# Reading substitutions in a minibinder for a Leptospira NeuB family protein

The target is a NeuB family protein from Leptospira, possibly a single domain of it.

Target sequence: MHLLLSLKVPAIKIASGDITNKTLLLETAKSKLPVILSSGAADFFEVNRAISFLEKEGTDKLCLLHCVSLYPTPPEKTNLKVIETFKNLYPFPVGFSDHTIGNIAASIAVSLGACMIEKHFTLDRNLDGPDHGISANPEELKTVCENALIAWKMKGNGEKNLGRKK

Starting binder: MSDSDRLGFYAQPVDEKGRILSVEIFVRDEDSPGFRRLFEWFRKNRPEPVNENARAALDELEKIFR

Predicted complex (target, then binder):
């Protein structure tokens, strides 16, 4: 947040570790910029309180990300149905912060209503440092993006066409 | 969907050396006109890379979305 406020940026990302920081939330709302809020390890009460505060203080463009704070996130812990829960609770866009390996979770998230996928990106997973091995490289990110777009197209509108049925 | 068969994105460094980016991938939503404006703003006001590592990462990322 501090670094983002010192740059000309189109949106403010609030990490899940920052969602109880009222000073940060207030400055974020005053900026009038779109807000991307990560739920992470926060419980529903903490998430809902942060959203209510941001809206009260002037935020009018918000996207809430479902996030599991396990790096990497195993499939059985991903709990992608939270995306549907958030879509049913809130009138604003919902996304998924994807810490899984592979490309399946992002596509399922889109099918459940996510409009945004967040992924960490590195040029080379073998670079020295703690976080490169859990980030997507260019080939992996391209696959995630291509499959997410396909998943969005496959979603359709849900209307069963009975045009020729008798 | 127009030119919008391609995804939009926004990215920012998440490490001190700028070698890892957090990438927000916009999978379009009809009820989200704010994200179209966000993508347009990014094209005009792209953050300066903090170093050569971030520049290299952003360059590769842009190939994926173009």
């Amino acid at each position: 947040m501090h670094l983002l406020l010192s740059l000309k940026v189109p949106a403010i990302k609030i990490a899940s570790g920052d969602i109880t920081n009222k000073t940060l939330l207030l400055e974020t709302a005053k900026s009038k910029l779109p807000v991307i809020l990560s739920s992470g390890a926060a419980d529903f009460f903490e998430v809902n309180r942060a959203i209510s505060f941001l809206e009260k203080e002037g935020t009018d463009k918000l996207c809430l990300l479902h996030c599991v704070s396990l790096y990497p996130t195993p499939p059985e812990k991903t709990n992608l149905k939270v995306i549907e829960t958030f879509k049913n609770l809130y009138p604003f866009p919902v996304g998924f912060s994807d810490h899984t390996i592979g490309n399946i979770a992002a596509s399922i998230a889109v099918s459940l209503g996510a409009c945004m996928i967040e992924k960490h990106f590195t040029l080379d997973r073998n670079l020295d440092g703690p976080d490169h091995g859990i980030s997507a490289n260019p080939e992996e990110l391209k696959t995630v993006c291509e499959n997410a777009l396909i998943a969005w197209k496959m979603k359709g509108n849900g209307e069963k066409n009975l045009g020729r049925k008798k | 969907m127009s030119d919008s068969d391609r995804l939009g994105f926004y990215a920012q460094p998440v490490d001190e050396k700028g070698r890892i980016l957090s990438v927000e991938i916009f999978v379009r939503d009809e009820d989200s006109p704010g994200f179209r404006r966000l993508f347009e703003w990014f094209r005009k006001n792209r953050p300066e890379p903090v170093n050569e590592n971030a520049r290299a990462a952003l360059d590769e990322l842009e190939k994926i979305f173009r």

All structures and outcomes here are computed predictions, and none comes from a laboratory measurement.

## Trial 1

Problem: What does F35→L/A57→N do to the starting binder?

Solution: Predicted affinity is lower. In the binder's first helix, F35 rests against target C63, P93 and M116, whereas leucine reaches only P93 and C115. In the second helix, N57 keeps alanine's contact with target F121 and adds L123. Losing the aromatic ring may matter, as may placing a polar amide against hydrophobic residues. The starting binder remains the best design so far.

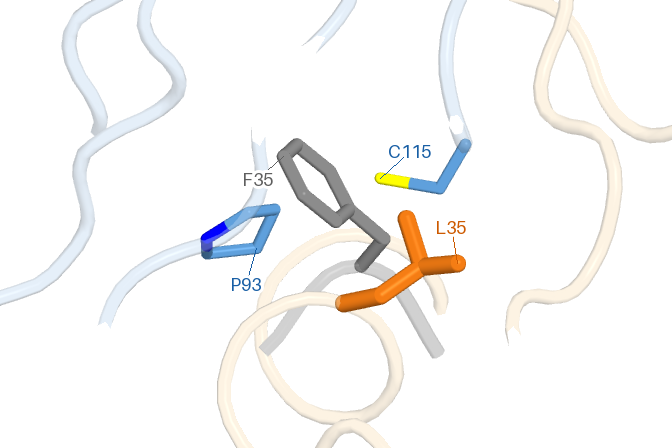
F35→L near target P93 and C115, with the old binder laid onto the new pose, the old side chain gray, the new one orange and target residues blue. Dashes in these pictures mark polar contacts in a single prediction; the text counts only contacts that most of the models share.

## Trial 2

Problem: How does the starting binder respond to Q12→P/R19→Y?

Solution: The pair is computed to be unfavorable and is dropped. Tyrosine settles against target L127 and H132, where the loop arginine made only glancing contacts, but neighboring binder I20 loses target H120 and D131. Q12 hardly meets the target, so any harm from proline probably comes from disturbing the binder's first strand.

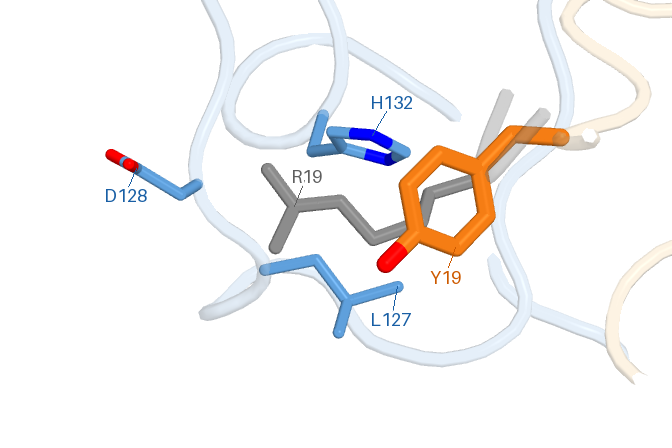
R19→Y beside target L127, D128 and H132.

## Trial 3

Problem: Does the starting binder accommodate I25→W/F35→W?

Solution: Predicted affinity is far lower, and no reliable complex emerges. Binder I25 lies in the second strand, which pairs with a target strand, and its side chain fits against target I117 and C145. Tryptophan may be too bulky there or at position 35. Neither is kept.

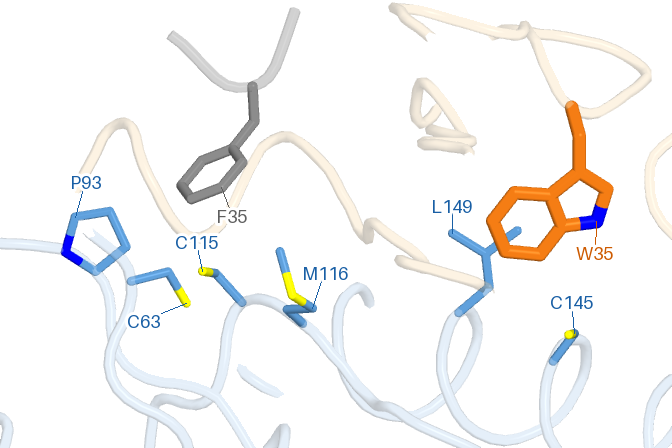
F35→W laid onto the earlier pose, among target C63, P93, C115 and M116.

## Trial 4

Problem: What follows from Y10→K/R28→Y/L38→M/L61→M in the starting binder?

Solution: This set is expected to hurt badly and is discarded. Binder R28's backbone hydrogen bond to target W152 disappears. M38 leaves target P10 and A11 for P34, K61, L62 and C63, while M61 trades target F121 for L141. K10 touches target A11. Both helices thus change partners, and no single substitution can be blamed.

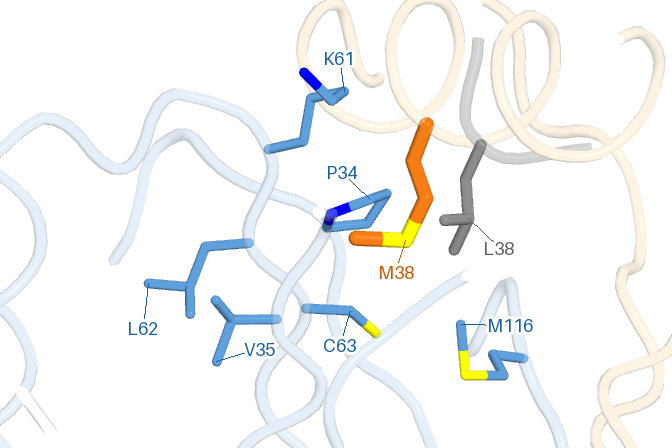
L38→M near target P34, K61, L62 and C63, with the old binder laid onto the new pose.

## Trial 5

Problem: How does the starting binder fare with R19→N/V23→Y/E24→N/F35→L?

Solution: The combination is computed to be strongly unfavorable, with no dependable placement on the target, and is set aside. Binder V23 bonds to target K119 through the backbone and touches F121. A large tyrosine could crowd that strand pairing, and asparagine at 24 is a poor strand former, though the other two substitutions may contribute.

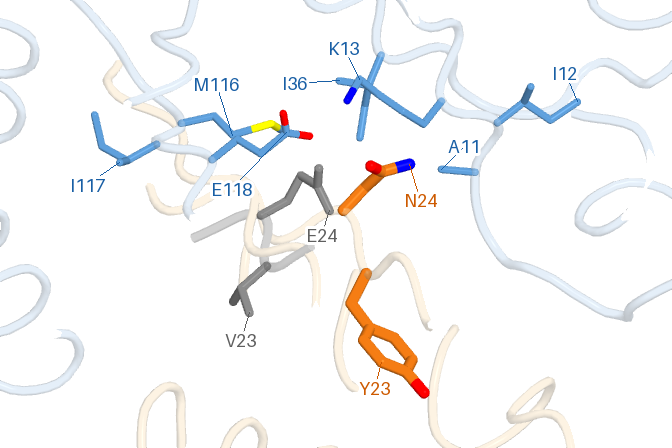
E24→N and V23→Y laid onto the earlier pose, near target I36, M116, I117 and E118.

## Trial 6

Problem: What is the effect of E24→P/S32→D on the starting binder?

Solution: Predicted affinity is much lower, and the binding mode becomes uncertain. Binder E24 sits between V23 and I25, both hydrogen-bonded to the target's backbone, so proline would plausibly distort the middle of the paired strand. Aspartate also puts a charge where S32 touches target P93. The pair is not retained.

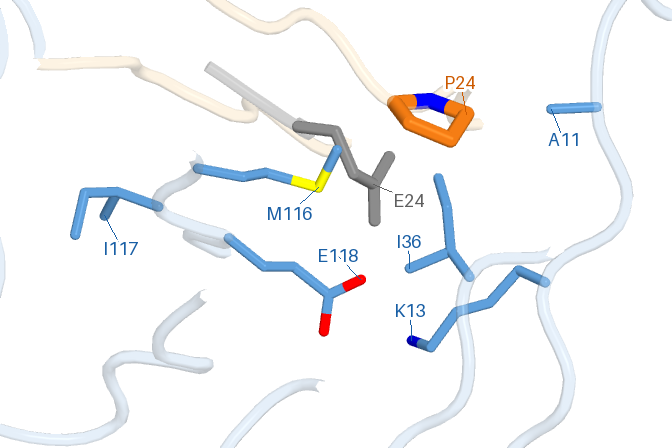
E24→P laid onto the earlier pose, beside target I36, M116 and E118.

## Trial 7

Problem: Where does Q12→R/F35→Y/W41→Y/E60→Q leave the starting binder?

Solution: Predicted affinity is about the same. Binder R12 forms a salt bridge with target E118 but also approaches the positive K13, effects that may cancel. Y35 exchanges phenylalanine's partners for target C115. Y41 keeps target P10, loses V9 and adds L33, P34 and K61, while Q60 adds target F121. With no net gain, the starting binder stays.

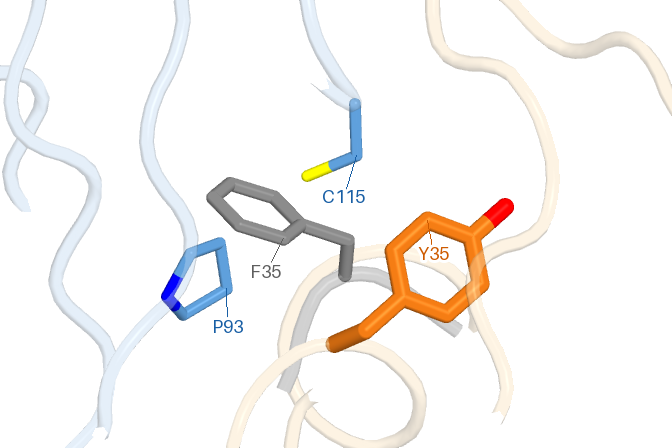
F35→Y near target P93 and C115, with the old binder laid onto the new pose.

## Trial 8

Problem: What happens when the starting binder carries L7→A/I25→V?

Solution: These substitutions are expected to hurt and are left behind. Alanine loses the contacts that binder L7 makes with target C145 and L149. Valine preserves the backbone bond to target I117 and still touches C145, but no longer nestles against I117. Both remove carbon from one hydrophobic surface, probably leaving it less well covered.

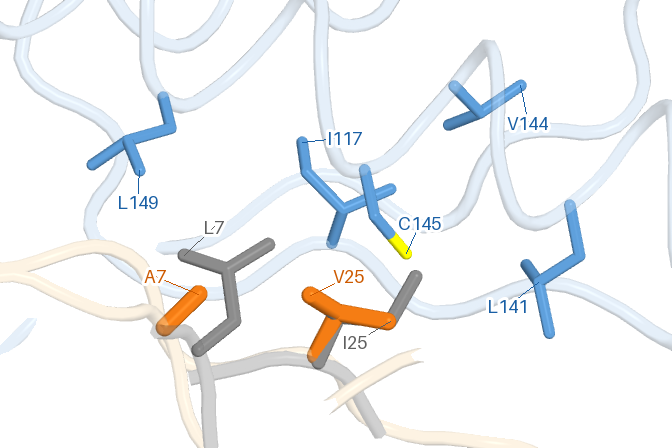
I25→V and L7→A near target I117, C145 and L149.

## Trial 9

Problem: How does L7→E/V23→E/F26→S/E60→L affect the starting binder?

Solution: Predicted affinity is far lower, with no trustworthy pose, so the set is dropped. Three hydrophobic binder residues become charged or polar: L7 by target C145 and L149, V23 by F121, and F26 by M116. Burying such groups is costly, which likely outweighs anything L60 could offer beside target L123.

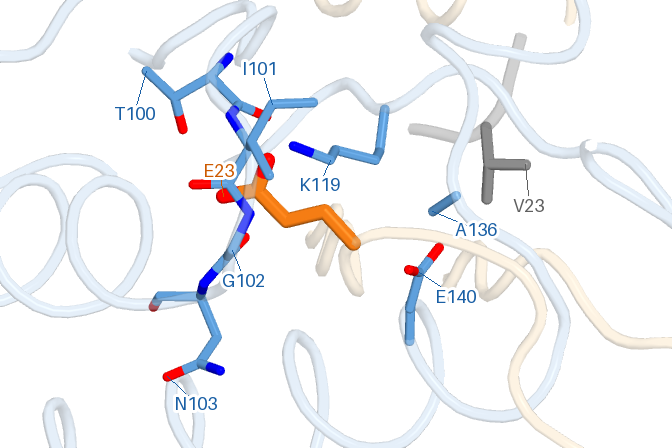
V23→E laid onto the earlier pose, near target T100, N103, K119 and E140.

## Trial 10

Problem: What does E24→L/V27→I do to the starting binder?

Solution: Predicted affinity is higher. Binder E24 lies against target I36 and M116 and close to the like-charged E118. Leucine keeps all three contacts without the negative charge, presumably relieving repulsion. I27 retains valine's backbone bond to target C115 and its contacts with V110 and W152, and extends to A148 and L149. Either could supply the gain, and both carry forward in the new best design so far.

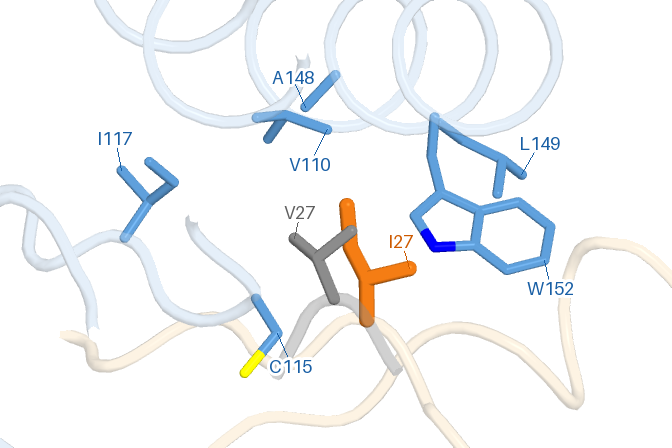
V27→I among target V110, C115, A148, L149 and W152.

## Trial 11

Problem: On this L24/I27 binder, what does F35→Y/W41→Y do?

Solution: The pair is computed to be neutral and is not adopted here. Y35 keeps target C115 but loses M116. Y41 stays against target P10, P34 and K61, giving up L33 and tryptophan's hydrogen bond to the P10 backbone. Tyrosine seems an adequate stand-in at both helix positions.

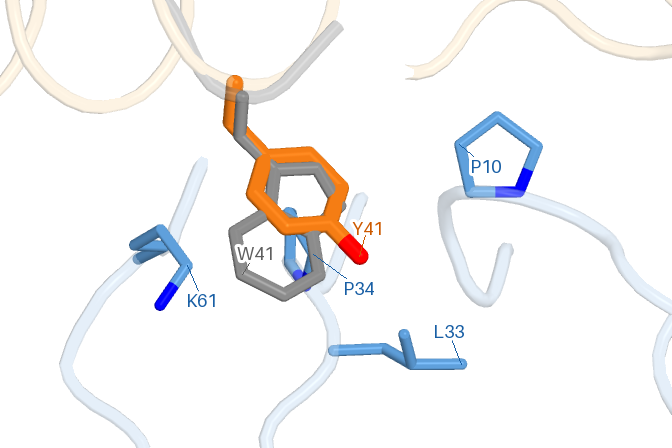
W41→Y beside target P10, L33, P34 and K61.

## Trial 12

Problem: How does the L24/I27 binder respond to I20→L/F26→Y?

Solution: Predicted affinity is essentially unchanged, so the best design so far stands. L20 holds on to target D131 and H132 but loses H120, and Y26 covers target M116 as phenylalanine does. Both substitutions largely preserve size and character, which probably explains the tolerance.

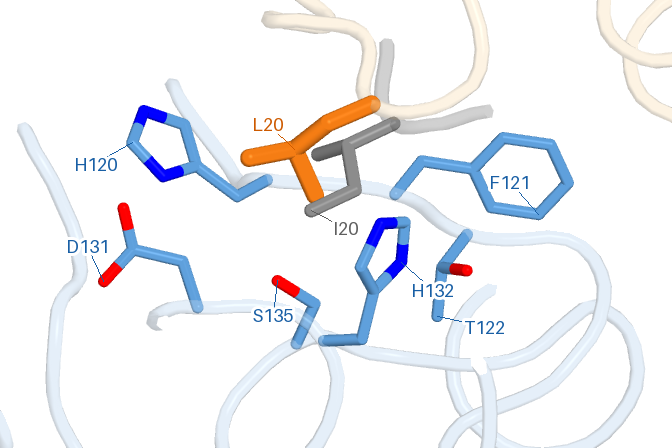
I20→L near target H120, D131 and H132.

## Trial 13

Problem: What comes of R6→S/I20→T in the L24/I27 binder?

Solution: These are expected to make little difference and are not kept. Serine gives up binder R6's contacts with target L149 and W152, and T20 retains only H120 of isoleucine's three target partners. These loop contacts may be dispensable, or binder R28 and E30 may compensate by settling against target W152.

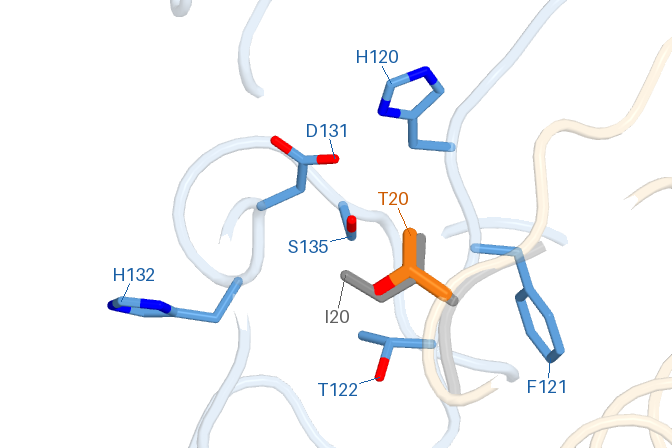
I20→T near target H120, D131 and H132.

## Trial 14

Problem: How does the L24/I27 binder fare with R6→E/F65→P?

Solution: The pair is computed to be unfavorable and is discarded. E6 makes no lasting target contact, but neither does serine in the neutral trial 13. Suspicion therefore falls on proline, which removes binder F65's ring from target C145, only grazes E146 and L149, and may fray the end of the second helix.

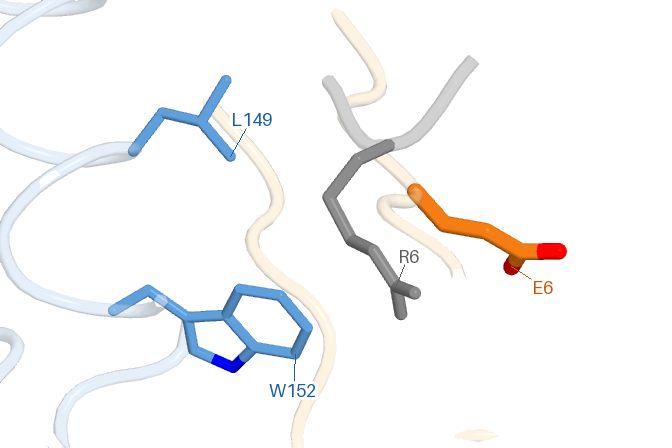
R6→E near target L149 and W152.

## Trial 15

Problem: What is the effect of R19→T/N45→H on the L24/I27 binder?

Solution: Predicted affinity holds about level, and neither substitution is kept. In this design, binder R19 touches target L127 and makes a backbone hydrogen bond to T122. Threonine bonds to target H132 instead, perhaps an even trade. H45 only brushes target P10, which asparagine contacts more firmly.

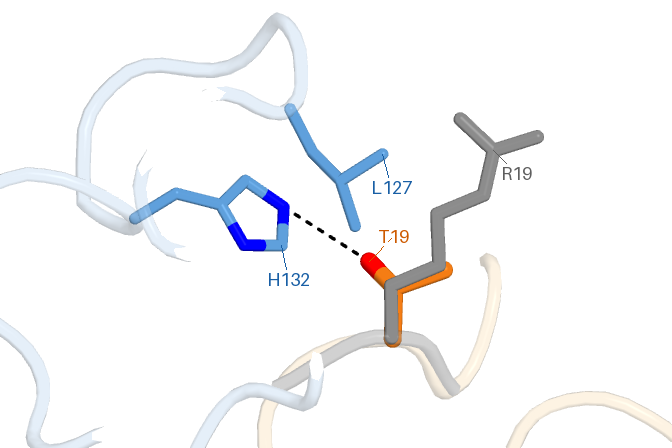
R19→T beside target L127 and H132.

## Trial 16

Problem: Where does R6→D/I27→V leave the L24/I27 binder?

Solution: The result is computed to be neutral, so R6 and I27 stay. D6 loses target L149 and W152. V27 loses L149 but keeps target V110, A148, W152 and the backbone bond to C115. Since valine returns without evident cost, E24→L probably supplies most of the gain in trial 10, although it is never tested alone.

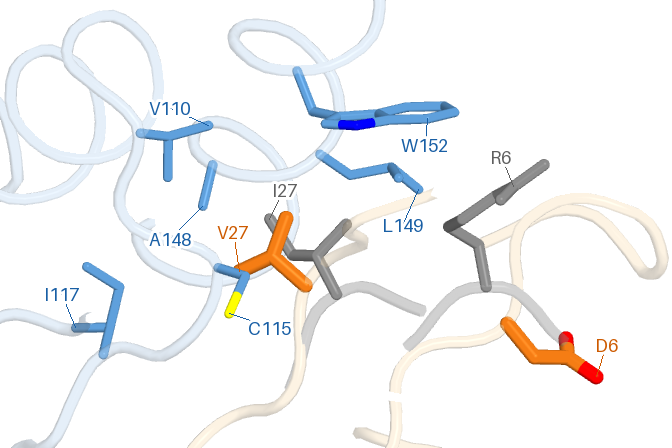
I27→V and R6→D near target V110, A148, L149 and W152.

## Trial 17

Problem: What follows from S22→E/I25→V/I27→N/A57→K in the L24/I27 binder?

Solution: The set is expected to hurt severely, yields no convincing complex and is dropped. Binder S22 hydrogen-bonds to target E118, which glutamate would likely repel. N27 brings a polar group to the hydrophobic patch around target V110 and W152, V25 shortens the side chain facing I117, and K57 puts a charge beside F121. Their individual costs cannot be separated.

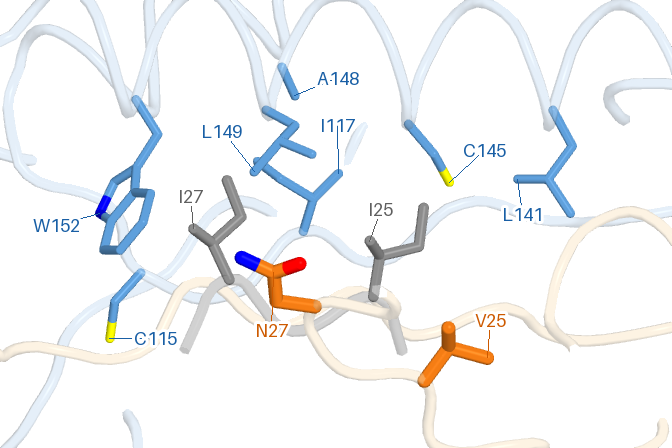
I25→V and I27→N near target I117, C145, A148 and W152.

## Trial 18

Problem: How does Y10→H/F26→E/F42→I/L61→F affect the L24/I27 binder?

Solution: Predicted affinity is lower, and the best design so far is unchanged. H10 loses target P10, I42 loses target A11 and I36, and E26 leaves target M116 and merely skims C115. F61 moves from target F121 to L141, as methionine does in trial 4. The combined loss of hydrophobic contact is a plausible cause.

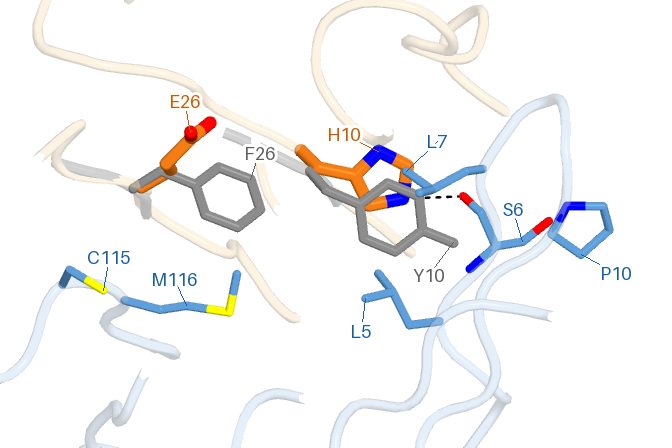
Y10→H and F26→E near target P10, C115 and M116.

## Trial 19

Problem: What does S32→N/G34→W/F35→Y/W41→Y do to the L24/I27 binder?

Solution: Predicted affinity is higher, and all four carry forward. The binder shifts on the target. Where G34 hardly reaches target P93, tryptophan spreads across target P34, K61, L62 and P93. N32 gains target P93, as does Y35, which also hydrogen-bonds to the C115 backbone. Y41 retains only target P10. The tyrosines alone are neutral in trial 11, so the gain apparently needs N32 or W34. The broad new contact makes W34 the likelier source, though it is not isolated.

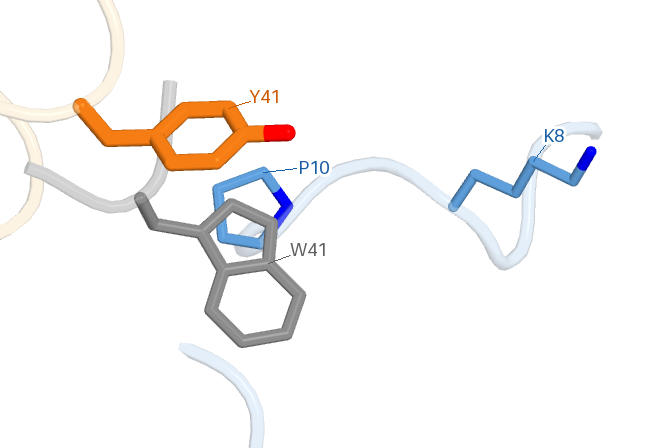
W41→Y near target K8 and P10, with the old binder laid onto the new pose.

## The final design

The best design overall carries E24→L/V27→I/S32→N/G34→W/F35→Y/W41→Y. Its predicted affinity is far higher than the starting binder's, and its interface is modelled with confidence.

Final binder: MSDSDRLGFYAQPVDEKGRILSVLIFIRDEDNPWYRRLFEYFRKNRPEPVNENARAALDELEKIFR

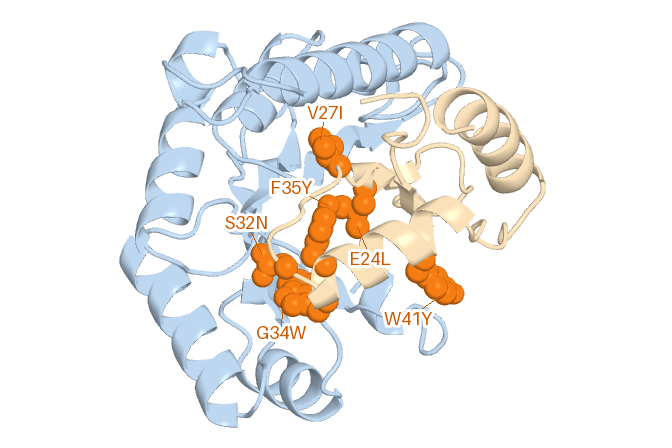
The whole final complex, with the target pale blue, the binder pale orange and side chains that differ from the start as orange spheres.

## What this target wants

The predictions favor a binder that pairs with the target's strand, with binder residues 21, 23, 25 and 27 making backbone bonds to target F121, K119, I117 and C115. Along this stretch they favor serine at 22 and leucine at 24 beside target E118, valine at 23, isoleucine at 25, phenylalanine or tyrosine at 26, and isoleucine or valine at 27.

Hydrophobic contacts flank the strand. On one side, the predictions favor tryptophan at binder position 34 and an aromatic ring at 35 near target P93, with L38, Y41 and F42 around target P10. On the other, binder L7, I64 and F65 cover target C145, while L61 meets F121. Binder positions 6, 19 and 20 tolerate several replacements.

The predictions argue against proline in the paired strand or second helix, much larger residues at 23 or 25, negative charge near target E118, and small or polar replacements for the core hydrophobic contacts. Because every trial combines substitutions, these preferences remain inferences.